Redesigning a minibinder against a bacterial acyltransferase

The target is an acyltransferase from a Saprospiraceae bacterium, and the sequence shown may cover just one domain. Its site combines a largely hydrophobic helical surface with neighbouring strands and loops. The starting binder has 65 residues, arranged in two helices and two strands. All structures and binding outcomes here are computed predictions, with no measurements behind them.

Target sequence: MLSWLADKLLRIWGFKVLGDPANDLAKKIYVVVPHTSNWDFPLGILLRTAKHIDVQYIGKDSLFRPPFGVIFKWLGGHPVDRSRRGNFVYKVVELYQRYDRFAIAIAPEGTRKKVDKLKTGFYHIAKLAGVPMVLTKFDYGTKSLVFSKPMFTSLNQDKDMERIEHFFKGALGKVPANSYNPKL

Starting binder, the first incumbent: ESRAEIFEVKDPKEAEKIKKELMKEIEKKLKKGSLSEEDLEEIIFLAAMYILLSTGGRFIIVIDY

Predicted structure:
């Protein structure tokens, strides 16, 4: 019932879903671009619910700002495990190693402002954990949510990043002026 | 440096209370007679939060410095 409701809400919002979310893979990392608005969070909730995706969301502390901050306060969530000052990549890799099935969704822009380059934390997580990346385009211009085929890291990071960035080229975020637009 | 924090719902009773409030807000907006595009987006947001609370999950929040 919630899956049906989420699908209906996506259709009412005008979004179509393309590609395979790779639910048959036990471990993967979803790489979400563009990310220009906190509205991408409810969009992601609808998408994961509609497509039965078992995924943990990684977001920035800006999600605690209005209007989203009130919702998170209502959830009653508090930081229960405060990471020691340490490498985020290794912490996430440890989570991948702990569970038989595990997936995260990460927005590698690091900011909702326009960037020329993606942060590479997701790439290093994928490499160290040995999991494929599923590129996930949130394109408000075409009103489409597009999954790539799973992609493993190779020995050539620059070439891998070039292919990743090319997948996202031309996609418009909810704030079009802030959309990631690589110069390849 | 970045650090990660894990959030989970602390109290199932509080989650049910919040879900009831979300439904009340959705109903209130639906009673407005004519719905703007902004009204629709707000209803979708509230419905997405209802779904989040109903399906659970953990959040990992990255704090950039």
């Amino acid at each position: 019932m919630l899956s049906w409701l989420a699908d209906k809400l996506l259709r009412i919002w005008g979004f179509k879903v393309l590609g395979d979310p790779a639910n048959d893979l036990a471990k993967k990392i979803y790489v979400v671009v563009p990310h220009t608005s906190n509205w991408d969070f409810p969009l992601g909730i609808l998408l994961r619910t509609a497509k039965h995706i078992d995924v943990q969301y990684i977001g920035k502390d800006s999600l605690f700002r209005p209007p989203f901050g009130v919702i998170f306060k209502w959830l009653g969530g508090h930081p229960v495990d405060r990471s020691r000052r340490g490498n985020f990549v290794y912490k996430v890799v440890e989570l991948y190693q702990r569970y038989d099935r595990f997936a995260i969704a990460i927005a590698p822009e690091g900011t909702r402002k326009k960037v020329d380059k993606l942060k590479t934390g997701f790439y290093h997580i994928a490499k160290l954990a040995g999991v494929p990346m599923v590129l996930t385009k949130f394109d408000y211009g075409t009103k489409s949510l597009v999954f790539s085929k799973p992609m493993f890291t190779s020995l050539n990071q620059d070439k891998d990043m070039e292919r990743i960035e090319h997948f996202f080229k031309g996609a418009l975020g909810k704030v079009p002026a802030n959309s990631y637009n690589p110069k390849l | 440096e970045s650090r990660a924090e894990i959030f989970e719902v602390k109290d199932p009773k509080e989650a049910e209370k919040i879900k009831k409030e979300l439904m009340k807000e959705i109903e209130k907006k639906l009673k407005k007679g004519s719905l703007s595009e902004e009204d629709l987006e707000e209803i979708i947001f509230l419905a997405a939060m209802y779904i989040l609370l109903s399906t659970g999950g953990r959040f990992i929040i990255v704090i950039d410095y």

1. The first design changes glutamate 5 to methionine, phenylalanine 7 to asparagine, lysine 10 to tryptophan and isoleucine 61 to asparagine. Binder Glu5 forms a salt bridge with target Arg82, Lys10 rests on target His78, and Phe7 and Ile61 share target Phe64. Predicted binding is about the same, so the start stays. The pose shifts, both asparagines make only glancing contact, Met5 reaches target Phe88 and Lys91, and Trp10 finds target Trp74. The new packing may offset what is lost.

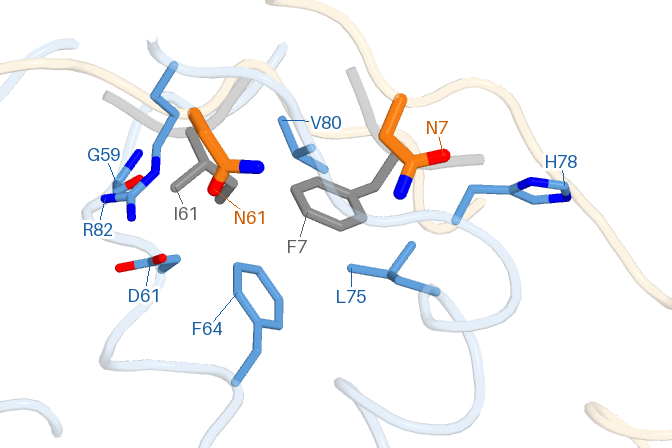
Isoleucine 61 and phenylalanine 7 to asparagine near target Phe64 and His78, with old side chains gray, new ones orange and target residues blue. Throughout, dashed lines are the polar contacts of just the one model drawn; the text counts only contacts that most of the models share.

2. The single edit is alanine 4 to leucine. In the binder's first strand, Ala4 touches target Phe88 and makes a backbone hydrogen bond with target Ser83. This is predicted to improve binding, and the design becomes the incumbent. Leu4 packs against target Val80, Phe88 and Lys91, and the strand changes register: its residues 4 and 6 now pair with the backbone of target Val80 and His78. The larger hydrophobic side chain probably anchors this arrangement, outweighing the lost salt bridge to target Arg82.

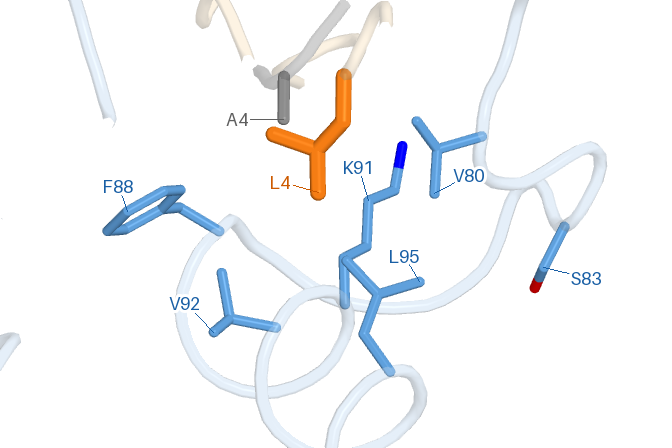
Alanine 4 to leucine, with target Val80, Phe88 and Lys91.

3. This design combines glutamate 5 to methionine, glutamate 8 to glycine, leucine 53 to isoleucine and isoleucine 61 to alanine. The old residues contact target His78, Gly76, Trp74 and Phe64, respectively. Predicted binding hardly moves, and the incumbent stands. Gly8 and Ile53 keep their partners, Met5 lies along target Gly77 to Pro79, and Ala61 loses its aromatic neighbours. Gains on the first strand may balance losses on the second.

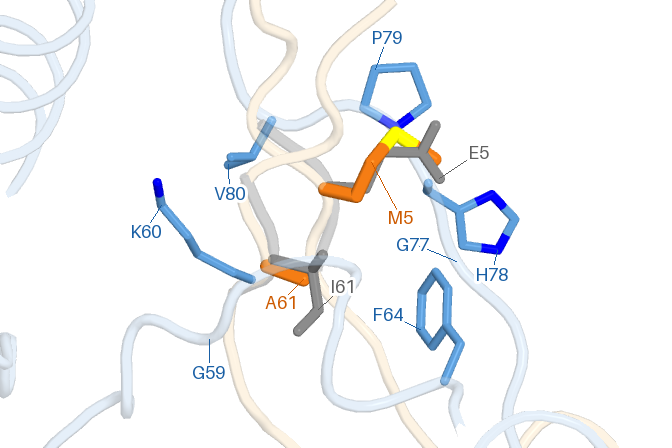
Glutamate 5 to methionine and isoleucine 61 to alanine, near target Phe64, His78 and Pro79.

4. The edits are glutamate 41 to aspartate, alanine 47 to methionine, leucine 52 to asparagine and glycine 57 to serine. Binder Glu41 pairs with target Lys174, Ala47 meets target Leu9, Leu52 covers target Phe41 and Ile45, and Gly57 grazes target Leu75. The set is predicted to impair binding severely and is dropped. No reliable pose emerges. Crowding at position 47 and a polar group against hydrophobic surface at 52 are plausible causes, though neither is isolated.

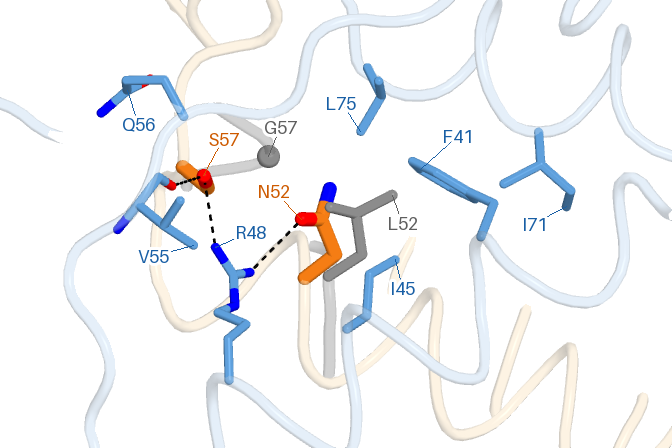
Leucine 52 to asparagine and glycine 57 to serine, with target Phe41, Ile45 and Leu75.

5. Next come leucine 4 to isoleucine, phenylalanine 7 to asparagine, glycine 57 to phenylalanine and arginine 58 to tyrosine. Binder Leu4 sits against target Val80 and Phe88, and Phe7 against target Phe64 and Phe72. Gly57 lies near target Leu75, while Arg58's backbone bonds to target Arg48. Together the edits are predicted to impair binding greatly, and none is kept. All four new residues make little or no contact, and the backbone bond to target His78 disappears. Loosening the first strand at two places may explain much of this.

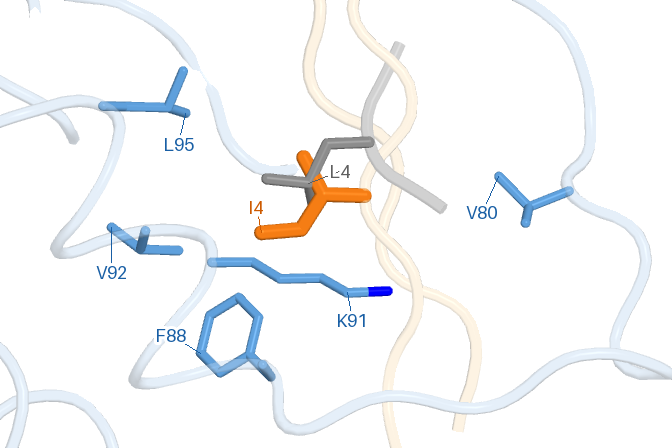
Leucine 4 to isoleucine, beside target Val80, Phe88 and Lys91.

6. Isoleucine 6 to glutamate is paired with isoleucine 61 to valine. Binder Ile6 contacts target His78 and Val80, and Ile61 contacts target Gly59, Phe64 and Phe72. The pair is predicted to impair binding and is set aside. Glu6 takes over the backbone bond to target Val80 from Leu4 and lies near target Asp81, while Val61 no longer reaches target Phe72. The slipped register and repulsion between the two acids may both contribute.

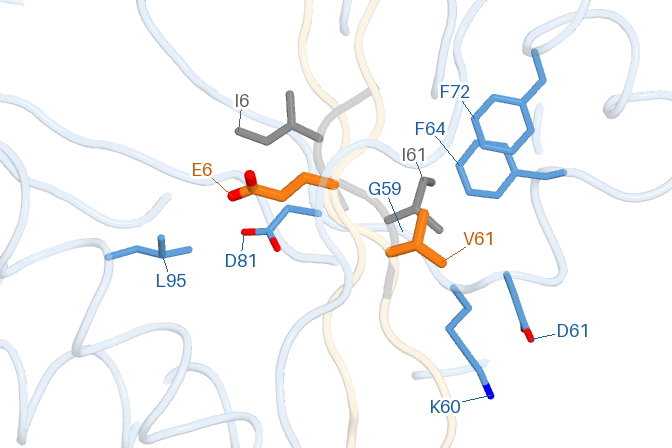
Isoleucine 61 to valine and isoleucine 6 to glutamate, with target Phe64, Phe72 and Asp81.

7. In the binder's second helix, the edits are methionine 49 to tryptophan and leucine 53 to isoleucine. Both old residues touch target Trp74, and Met49 also meets target Phe41 and Ile71. The incumbent stays, as these edits are predicted to impair binding sharply. The binder cannot be placed with confidence. Since Ile53 is tolerated in design 3, suspicion falls on the rigid tryptophan ring, which may not fit where flexible methionine does.

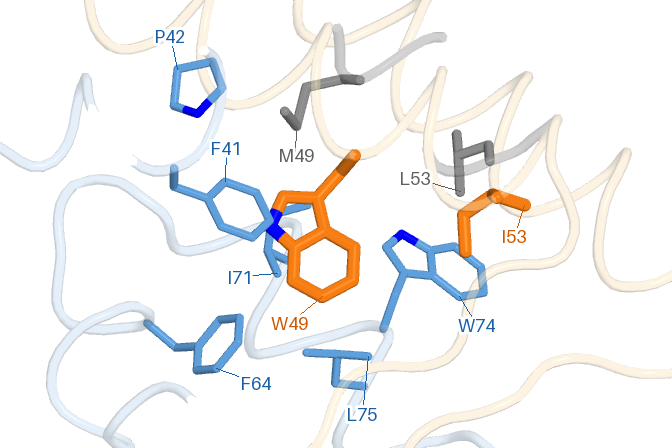
Methionine 49 to tryptophan and leucine 53 to isoleucine, near target Phe41, Ile71 and Trp74.

8. Leucine 4 to tyrosine replaces the side chain lying among target Val80, Phe88 and Lys91. It is predicted to impair binding, so leucine remains. Tyr4 bonds to the backbone of target Ser83, as the original alanine does, and binder Ile6 loses its bond to target His78. The ring seems unable to hold leucine's register, suggesting that shape matters more than bulk alone.

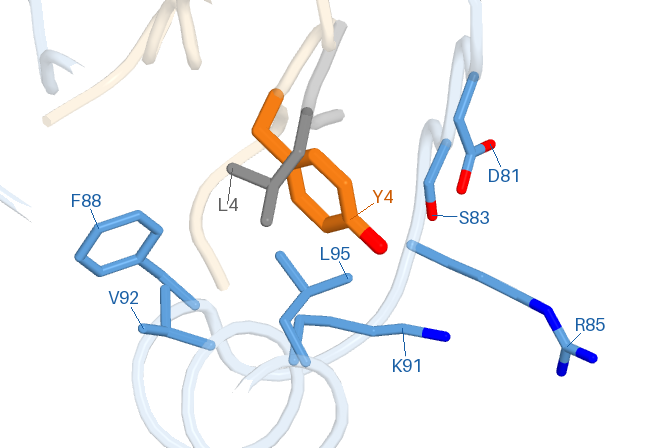
Leucine 4 to tyrosine, with target Ser83, Phe88 and Lys91.

9. Isoleucine 51 to threonine alters a helix residue packed against target Leu5, Ala6 and Thr49. The edit is predicted to impair binding and is discarded. Thr51 touches target Leu2 and Thr49 but gives up the other two partners, and binder Leu52 loses target Phe41. A smaller, polar side chain probably covers this mostly nonpolar patch less well.

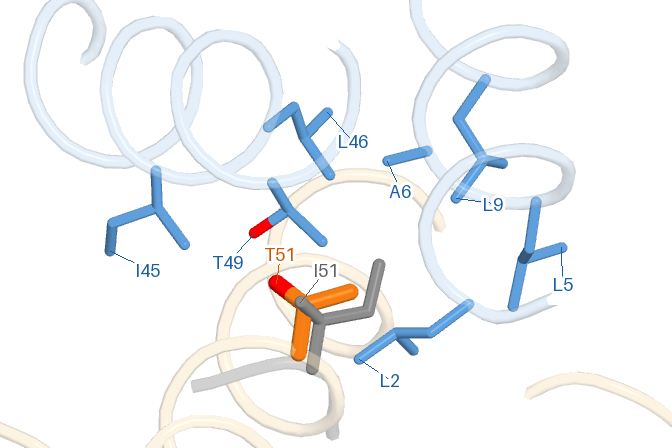
Isoleucine 51 to threonine, among target Leu2, Leu5, Ala6 and Thr49.

10. This design changes glutamate 8 to phenylalanine, where the binder's backbone bonds to target Gly76. The change is predicted to impair binding, leaving the incumbent in place. Phe8 lies against target His78 and Val80, but the backbone bond is gone. Glycine preserves that bond in design 3, so the ring may be pulling the strand out of line.

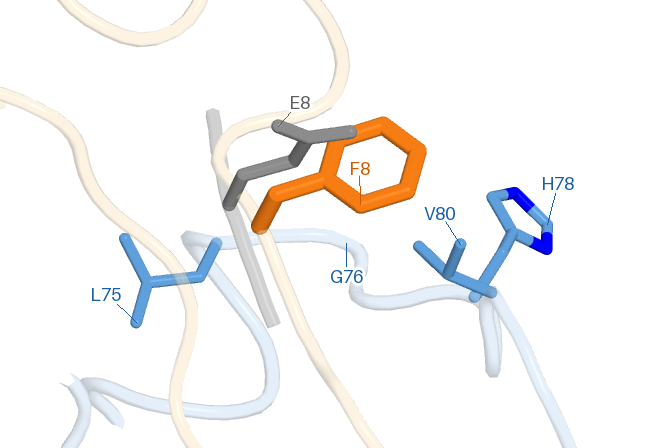
Glutamate 8 to phenylalanine, with target Gly76, His78 and Val80.

11. The edits are isoleucine 6 to leucine, leucine 40 to isoleucine, alanine 47 to aspartate and leucine 52 to lysine. The old side chains touch target Val80, Ile12, Leu9 and the Phe41/Ile45 pair, respectively. Predicted to impair binding heavily, the combination is dropped. There is no dependable pose to inspect. Burying two charges against hydrophobic target helices is the likeliest cost, although the milder edits cannot be cleared.

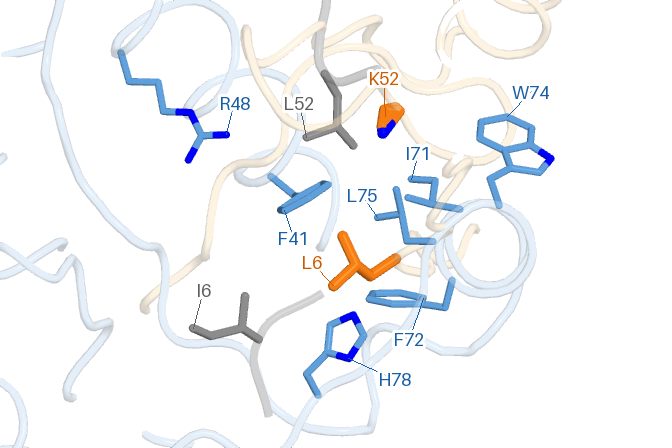
Isoleucine 6 to leucine and leucine 52 to lysine, overlaid on the incumbent's pose near target Phe41 and His78.

12. Serine 2 to glutamate changes a residue whose backbone bonds to target Lys91. Binding is predicted to stay level, and serine is retained. Glu2 keeps that bond and adds one to the backbone of target Phe88. So near the chain end, flexibility and competition with water may cancel its value.

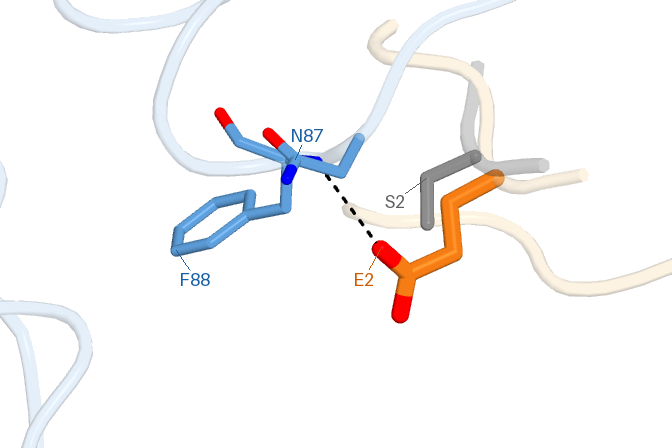
Serine 2 to glutamate, beside target Asn87 and Phe88.

13. In the binder's second strand, phenylalanine 59 to leucine replaces a ring touching target Phe41, Phe72 and Leu75. The prediction is essentially unchanged, and the edit is not carried forward. Leu59 still reaches both target phenylalanines, which suggests that an aliphatic side chain supplies enough hydrophobic contact here.

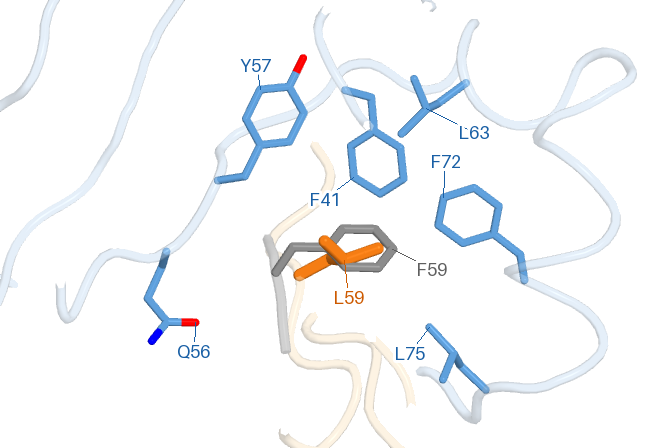
Phenylalanine 59 to leucine, with target Phe41, Phe72 and Leu75.

14. Phenylalanine 45 to tyrosine adds a hydroxyl to a ring resting on target Trp39 and Phe68. With predicted binding about equal, the incumbent holds. Tyr45 retains both contacts and bonds to the backbone of target Pro67. That bond may only repay the cost of taking the hydroxyl out of water.

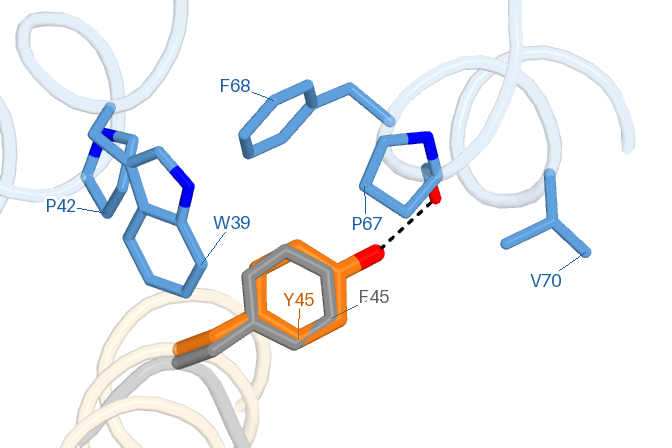
Phenylalanine 45 to tyrosine, near target Trp39, Pro67 and Phe68.

15. Glutamate 14 to lysine accompanies isoleucine 60 to leucine. Binder Glu14 has no stable target contact, while Ile60 touches target Gln56 and Ile58 and pairs with the backbone of target Tyr57 and Gly59. These edits are predicted to improve binding, and both join Leu4 in the new incumbent. Lys14 bonds to the backbone of target Lys73, and Leu60 keeps the strand pairing while reaching target Leu95. Either the added bond or the altered packing could be responsible.

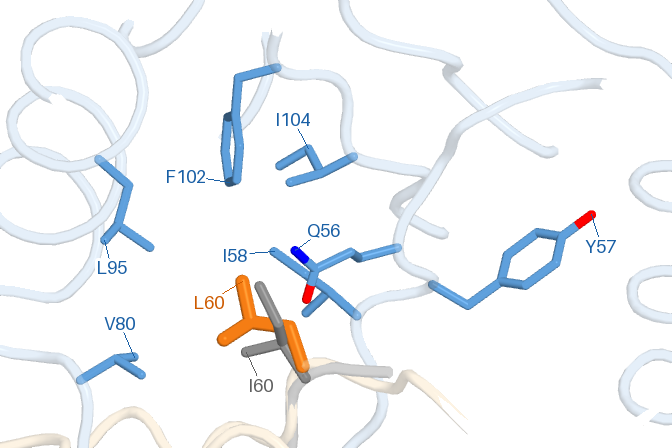
Isoleucine 60 to leucine, with target Tyr57, Ile58, Gly59 and Leu95.

16. This design carries glutamate 5 to methionine, leucine 52 to phenylalanine, leucine 60 to isoleucine and isoleucine 61 to valine. Binder Glu5 touches target His78 and Pro79, Leu52 target Ile45, Leu60 target Ile58 and Leu95, and Ile61 target Phe64 and Phe72. The group is predicted to impair binding and is not adopted. Phe52 gains aromatic neighbours, but Ile60 loses target Leu95, and Met5 and Val61 only skim the surface. Looser packing along both strands may outweigh the gain on the helix.

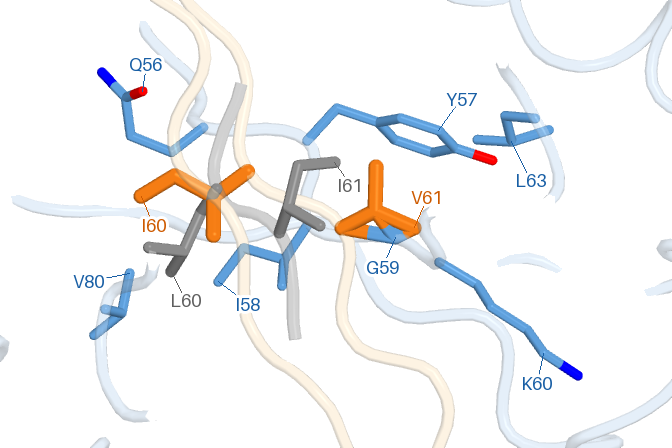
Leucine 60 to isoleucine and isoleucine 61 to valine, along target Ile58, Gly59 and Lys60.

17. The edits are glutamate 5 to methionine, isoleucine 6 to arginine, phenylalanine 7 to tyrosine and lysine 28 to glutamate. Binder Glu5 and Ile6 lie along target His78 to Val80, Phe7 sits by target Phe64 and Phe72, and Lys28 has no lasting target contact. The combination is predicted to improve binding and becomes the incumbent. Arg6 preserves the backbone bond to target His78 and adds a hydrogen bond to target Gln56. Met5 picks up target Gly77, Tyr7 keeps the old ring's partners, and Glu28 stays unengaged. Arginine may help by packing with its stem while bonding with its tip, but no edit is isolated.

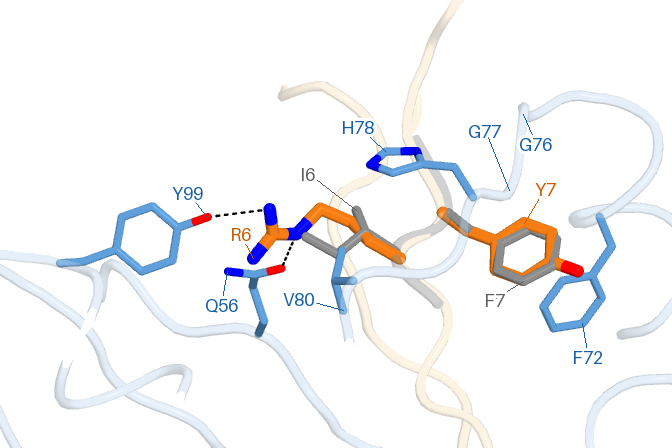
Phenylalanine 7 to tyrosine and isoleucine 6 to arginine, with target Gln56, Phe72, His78 and Val80.

18. Lysine 10 to valine changes a loop residue resting on target Gly76. Predicted binding is much the same, so lysine stays. Val10 makes the same contact, which apparently needs neither length nor charge.

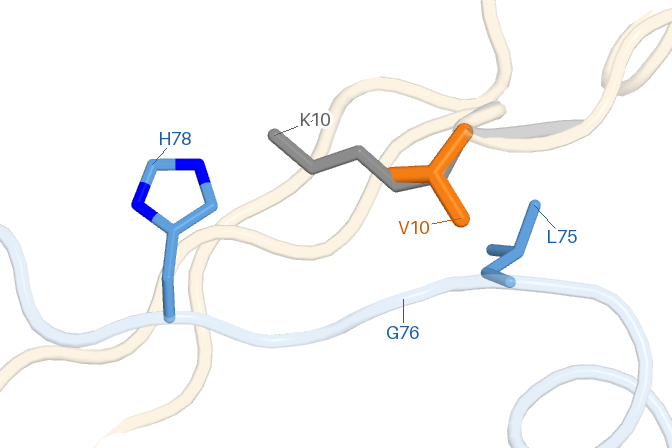
Lysine 10 to valine, near target Leu75, Gly76 and His78.

Design 17 is the best overall, with a confidently modelled interface and predicted binding far better than the start. It carries Leu4, Met5, Arg6, Tyr7, Lys14, Glu28 and Leu60.

Final binder: ESRLMRYEVKDPKKAEKIKKELMKEIEEKLKKGSLSEEDLEEIIFLAAMYILLSTGGRFLIVIDY

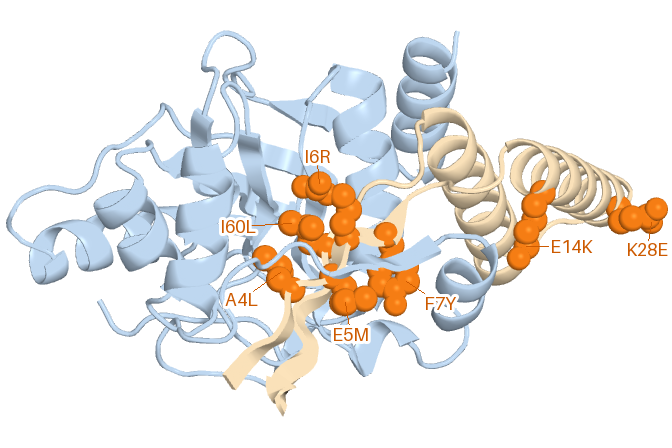
The final complex, with the target pale blue, the binder pale orange and side chains that differ from the start as orange spheres.

The predictions favor a binder that pairs with two target strands. Binder positions 4, 6 and 8 bond to the backbone of target Val80, His78 and Gly76, while positions 60 and 62 pair along target Tyr57 to Gly59. The clearest preference is for leucine at binder position 4, over alanine or tyrosine. An aromatic ring at 7 and isoleucine at 61 cover target Phe64 and Phe72, although some combinations tolerate their loss. Binder Met5, Arg6, Tyr7, Lys14 and Leu60 are favored only as parts of combined edits.

On the binder's second helix, the predictions favor keeping a fitted hydrophobic face: phenylalanine or tyrosine at 45, small Ala47, flexible Met49, Ile51 and Leu52. Nearby position 59 accepts phenylalanine or leucine. Single edits argue against threonine at 51 and phenylalanine at 8. Combined edits warn, less specifically, against an acid at 6, tryptophan at 49 and polar or charged groups at 47 and 52. An extra hydrogen bond alone, at 2 or 45, brings no clear predicted gain.